User: The target is a DUF952 domain-containing protein from Bacillus: MITKVIIKRNWEIAKVNGEINEASLKEEGFIHCSFLKQALKVAEKHFSHEEDVLLLTIDPSLIKAEIKYELASNGQEYPHVYGVIHIDAIVDVTSLRSR
The starting minibinder is: SLAMELMFQKYREQRRRFNPRQRRRLDRFMRRMRRRMREAMRRRLAQNPNVNEDDDEELLDAREEMYFAMLREIRRMLR

Co-folded model of the target and the binder:
């Protein structure tokens, strides 16, 4: 399993569209994901100002795009998904922050 | 740990929605997972009596696997 930290608004859009498609896909070539043990620090670092933050749990066997596990500047590997993530790959949605 | 918090939160939430047959299956699954965690902790303490369960990578990995195993079990029960 891999995870994704996402704002609630963007999850609602993904549900309407049937897929997660983020600006990073055009800008960097992939969607940023995380391992569960990384999720709280990702939320603190990149989502500190957001009121409603969700954690998606994703079955990587249900992702059609290539997944690369790539080293970030902090010395940890992060899952990167080189294409859209269909919402059928999301096996759980839970709140990390609700304000 | 985050995995343990999510696991217990999901267990309570799903248990409320399940019928009695599903609750019994989920409760048996959780008892098996709790036994496996106690056994893993005993093994780690036997290896290192000063192990800190919040920092030990093997125990943290086991907690995550339990959470993901519960999510898979719930998904199978909802099919």

Reply: All structures and binding effects here are predictions, not measurements, and may be mistaken.

User: Is the binder's L6S and F68I variant worth pursuing?

Reply: No, it is predicted to bind far worse. In the parent, Leu6 on helix 1 grazes target Leu36, Leu55 and Thr94, while Phe68 on helix 3 rests against target Met1, Leu36 and Thr57. The variant has no reliable modelled placement. Both side chains shrink, so lost hydrophobic packing is a plausible cause.

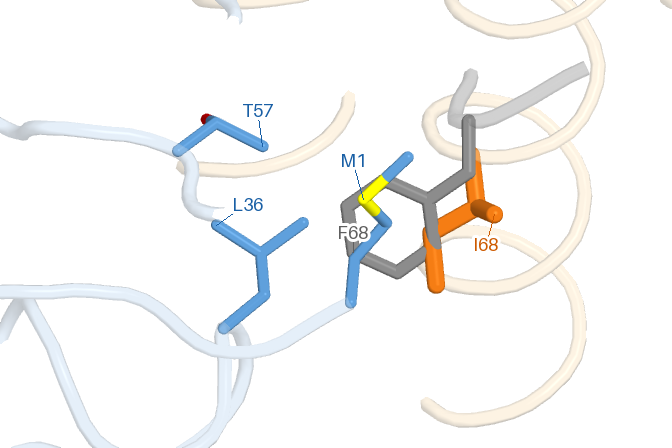
F68I near target Met1, Leu36 and Thr57, with the old side chain gray, the new one orange and target residues blue. Dashes in these pictures mark polar contacts in a single prediction; the text goes by what most predictions agree on, which may be fewer bonds.

User: How would binding shift with A3Q and R75Y?

Reply: It would likely weaken. Gln3 presses on target Leu36, which Ala3 only brushes, while binder Leu2 loses that contact. Tyr75 keeps Arg75's packing against target Val91 and adds hydrogen bonds to its backbone and to target Asp92. The new bonds evidently do not make up for what changes.

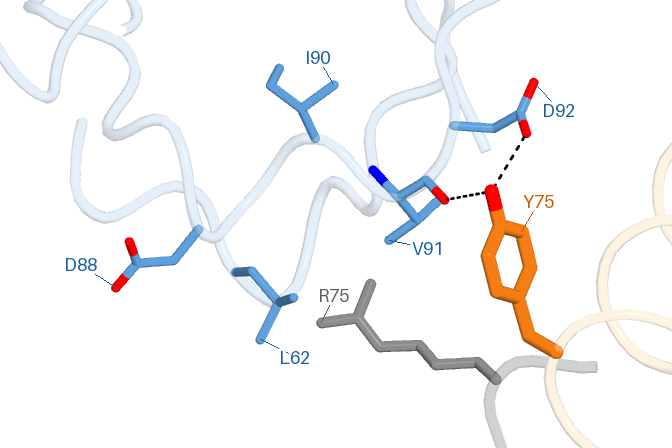
R75Y near target Ile90, Val91 and Asp92.

User: Is the binder worse than the parent after L2I and K10Y?

Reply: Yes, it is predicted to bind far worse. The parent's Leu2 sits against target Leu36 and Leu40, and Lys10 forms a salt bridge with target Asp92. Neutral tyrosine cannot keep that charge pair, but the variant docks too uncertainly to show which substitution matters.

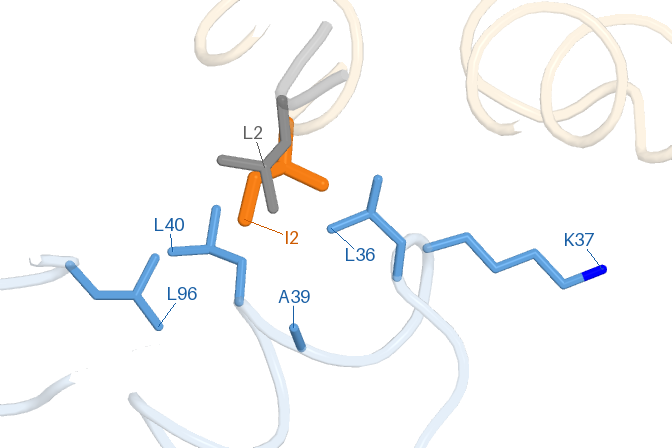
L2I near target Leu36, Leu40 and Leu96.

User: Is L6Y alone worth pursuing?

Reply: No, predicted binding is much weaker. Tyr6 packs against target Leu36, Leu55, Thr94 and Leu96, where leucine makes only glancing contact. More contact need not mean a better fit: the bulky, polar-tipped ring may suit this largely hydrophobic patch poorly.

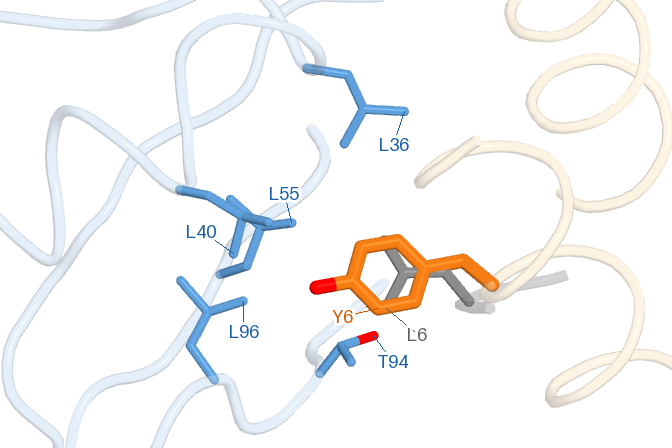
L6Y near target Leu36, Leu55, Thr94 and Leu96.

User: What would N50G and E64D do to binding?

Reply: It would probably strengthen, so this becomes the parent. Binder position 50 lies in a loop and has no lasting target contact either way. On helix 3, Asp64 keeps Glu64's packing against target Leu36 but gives up its contacts with target Lys37, including a backbone hydrogen bond. Those changes do not explain the gain.

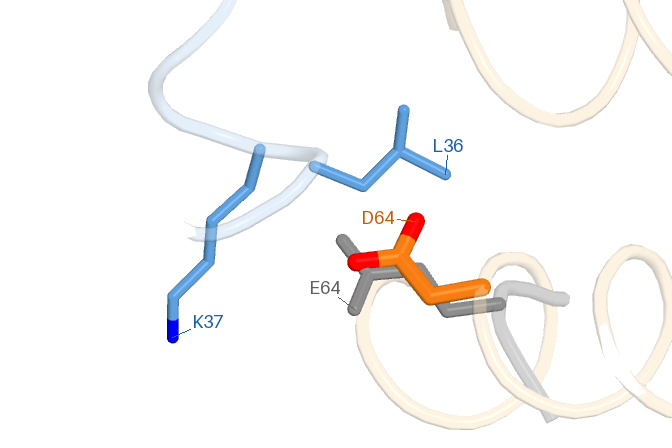
E64D near target Leu36 and Lys37.

User: Do M33F and D64E make it a worse binder?

Reply: Yes, in the prediction. Position 33 on helix 2 stays off the target. Glu64 meets target Leu36 as Asp64 does, but binder Tyr67 loses the hydrogen bond it makes to target Asp92 in the parent. This hints that the shorter acid seats helix 3 better, though M33F could contribute.

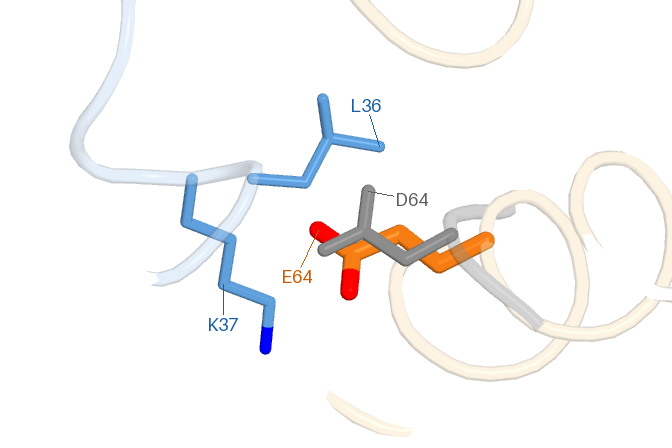
D64E near target Leu36 and Lys37.

User: Is A3L with D64E worth pursuing?

Reply: No, it is expected to bind far worse. Leu3 and Glu64 both contact target Leu36, and binder Leu2 no longer does. The binder also loses Tyr67's bond to target Asp92 and Arg72's contact with target Met1, despite new contacts from Leu6 and Gln9. A larger residue at position 3 may crowd Leu2 aside.

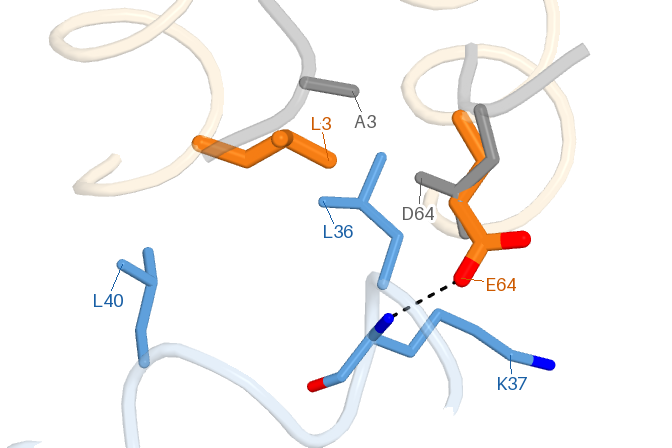
D64E and A3L near target Leu36, Lys37 and Leu40.

User: How would binding respond to A3V and D61P?

Reply: It would likely weaken sharply. Val3 leans on target Leu36, while binder Leu2's contact there and Tyr67's hydrogen bond both disappear. Pro61 removes Asp61's salt bridge with target Lys37 and, lacking a backbone NH, may also distort helix 3.

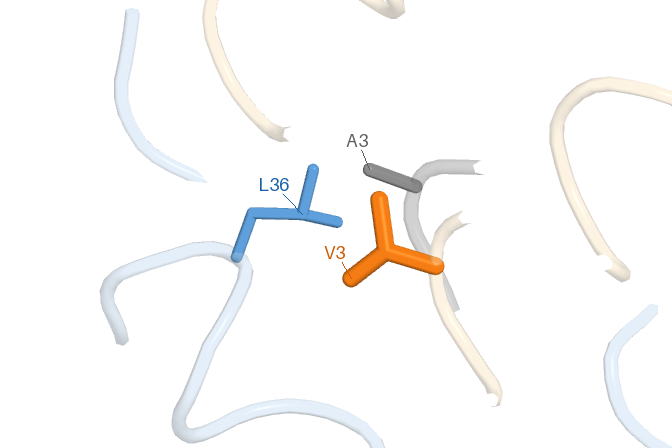
A3V near target Leu36.

User: Is the binder worse after L2I and K10R?

Reply: Yes, it is predicted to bind worse. Ile2 keeps target Leu36 and Leu40 but misses Leu96, which the parent's Leu2 reaches. Arg10 preserves the salt bridge with target Asp92, yet binder Tyr67 loses its bond to that residue. Even conservative swaps seem to disturb the fit.

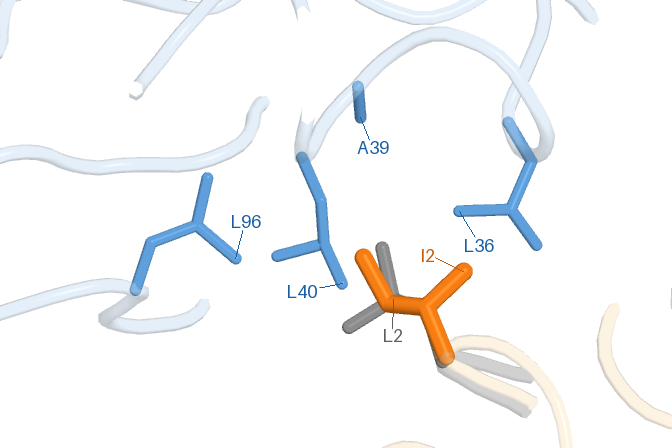
L2I near target Leu36, Leu40 and Leu96.

User: Is A3L with D64Y worth pursuing?

Reply: No, predicted binding is far worse, with no dependable docked arrangement. Ala3 and Asp64 both border target Leu36, so enlarging them together may leave it too little room.

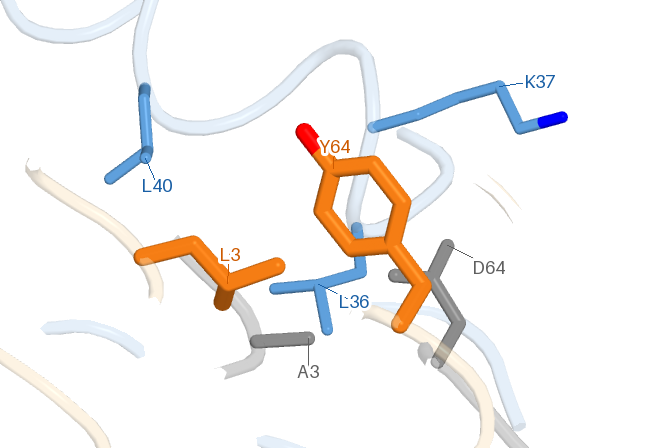
D64Y and A3L near target Leu36, Lys37 and Leu40.

User: How would binding shift with Q14A?

Reply: It would probably not shift, and the parent stays. Neither residue at this helix 1 position holds on to the target. Binder Gln9 gains a hydrogen bond to target Thr94 and Lys10 packs against target Asp92, without evident benefit.

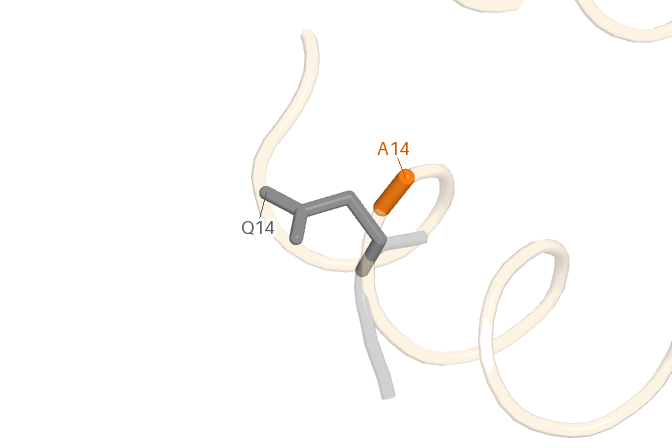
Q14A, with no target residue close enough to draw.

User: Is the binder worse after D61Y and L71Q?

Reply: No, it is predicted to bind about the same, so the parent stays. Tyr61 gives up the salt bridge to target Lys37, and binder Tyr67's hydrogen bond and Arg72's contact go too. Gln71 keeps Leu71's packing against target Thr57 and Asp92 and hydrogen-bonds to both. An amide suits those polar partners and may offset the losses.

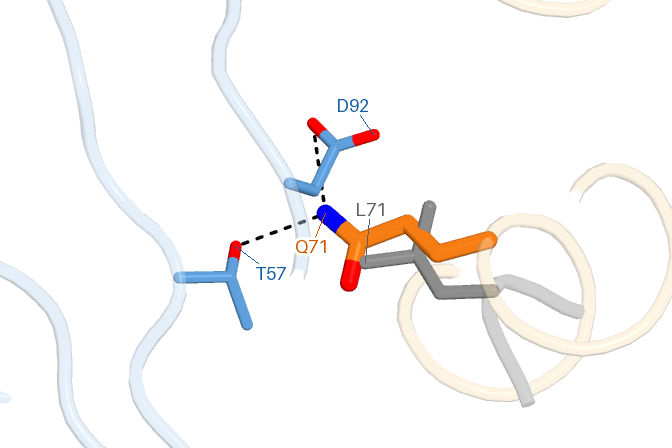
L71Q near target Thr57 and Asp92.

User: Is F68L with R75Y worth pursuing?

Reply: No, it is expected to bind much worse. Leu68 retains target Met1 and Leu36 but falls short of Thr57, which the phenyl ring reaches. Tyr75 still lies against target Val91, while binder Leu2 loses target Leu36 and Tyr67 loses its hydrogen bond. The ring may be needed to span this surface, though R75Y could share the blame.

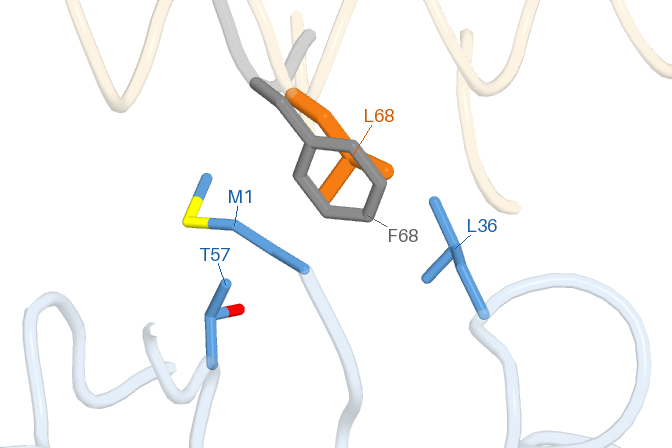
F68L near target Met1, Leu36 and Thr57.

User: What would L6H and K10M do to binding?

Reply: It would likely weaken greatly, and no convincing complex emerges. His6 brings a polar ring to the position beside target Leu36 and Leu55, and Met10 lacks the charge to pair with target Asp92. Either could be responsible.

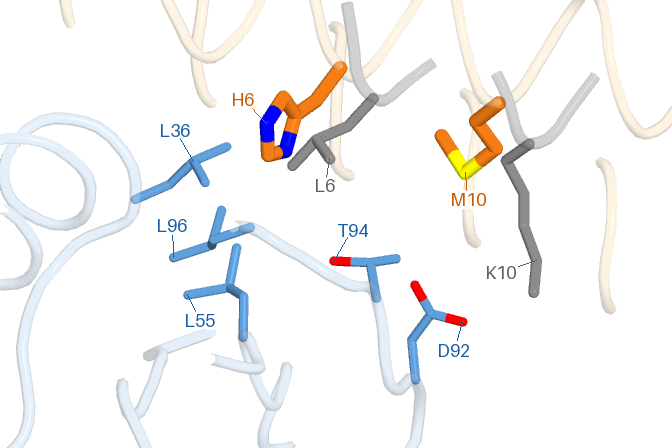
L6H and K10M near target Leu36, Leu55, Asp92 and Thr94.

User: Does L60I make it a worse binder?

Reply: No, it is predicted to bind better and becomes the parent. Leu60 on helix 3 has no stable target contact, whereas Ile60 packs against target Lys37. Branching closer to the backbone probably puts its hydrocarbon within reach of the lysine's nonpolar stem.

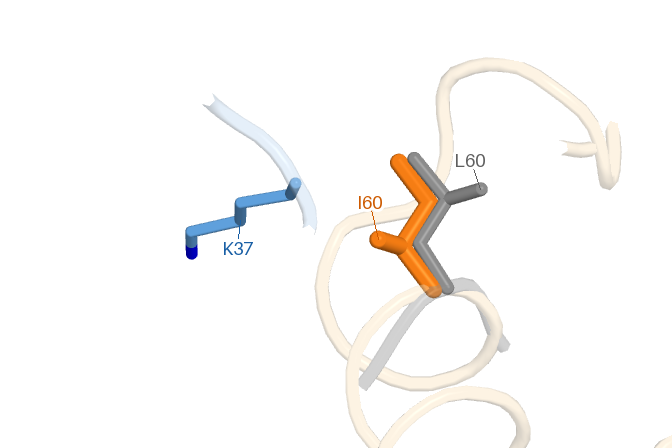
L60I near target Lys37.

User: Is Q9R with E58V worth pursuing?

Reply: Yes, predicted binding improves, and both carry forward. Gln9 only skims target Thr94, but Arg9 hydrogen-bonds to it and to the backbone of target Ser95. Binder Leu6 also settles against Thr94. Arginine's reach and multiple donors suit this exposed strand. Position 58 makes no steady contact, though an indirect effect of E58V remains possible.

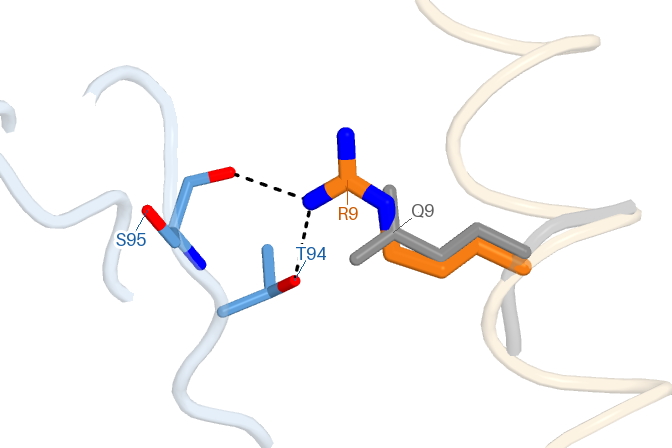
Q9R near target Thr94 and Ser95.

User: How would binding shift with Y67W and R72V?

Reply: It would likely weaken, so the parent stays. Trp67 keeps target Leu36 and packs against Asp92, but its hydrogen bond moves from Asp92 to Thr57. Val72 loses Arg72's contact with target Met1. Binder Leu6 gains target Leu36, Leu2 loses target Leu96, and Arg75 trades target Val91 for a salt bridge with target Asp59. The whole interface seems to shift into a poorer fit.

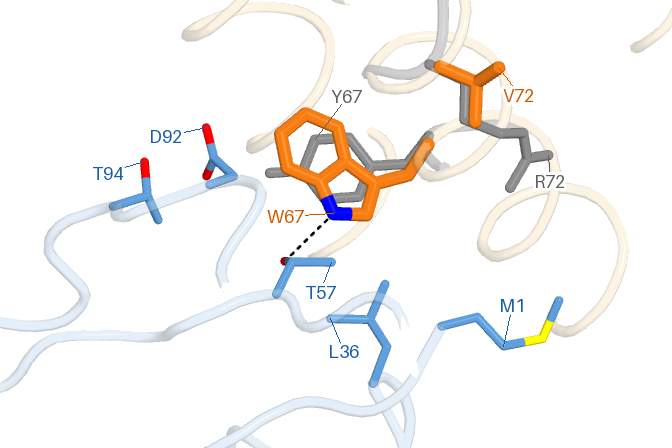
Y67W and R72V near target Met1, Leu36, Thr57 and Asp92.

User: Which design is best overall?

Reply: The one carrying Q9R, N50G, E58V, L60I and E64D. It is predicted to bind far better than the start, with a confidently modelled interface: SLAMELMFRKYREQRRRFNPRQRRRLDRFMRRMRRRMREAMRRRLAQNPGVNEDDDEVLIDARDEMYFAMLREIRRMLR

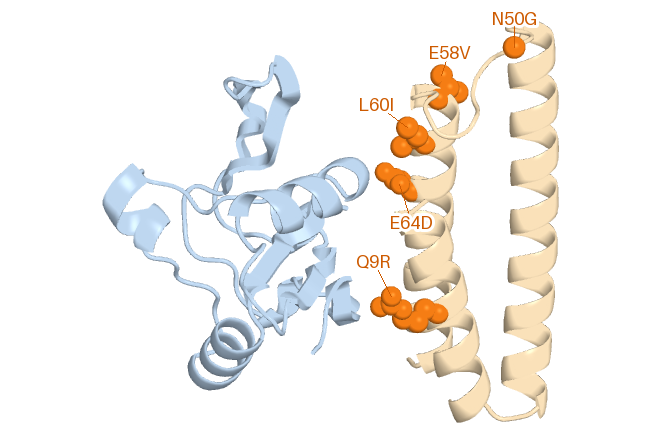
The whole final complex, with the target pale blue, the binder pale orange and side chains that differ from the start as orange spheres.

User: What does this target want from a binder?

Reply: The predictions favor helices 1 and 3 fitted closely around target Leu36. On the binder, that means leucines at 2 and 6, a small Ala3, the short Asp64, and aromatic Tyr67 and Phe68, with Phe68 spanning target Met1, Leu36 and Thr57.

Around that core, they favor matched polar partners. Binder Lys10 and Tyr67 engage target Asp92, and Arg9 bonds to target Thr94 and Ser95. Target Lys37 takes salt bridges from binder Glu57 and Asp61, plus packing from Ile60. Binder Arg72 and Arg75 lie against target Met1 and Val91, and position 71 appears to accept leucine or glutamine.

The predictions disfavor tyrosine at 6 and variants that enlarge 3 or 64, shrink 68, remove the charge at 10 or put proline at 61. Apart from L6Y, those warnings come from paired substitutions and are less certain individually. Overall, they favor preserving the fit at target Leu36 and adding contacts at its edges.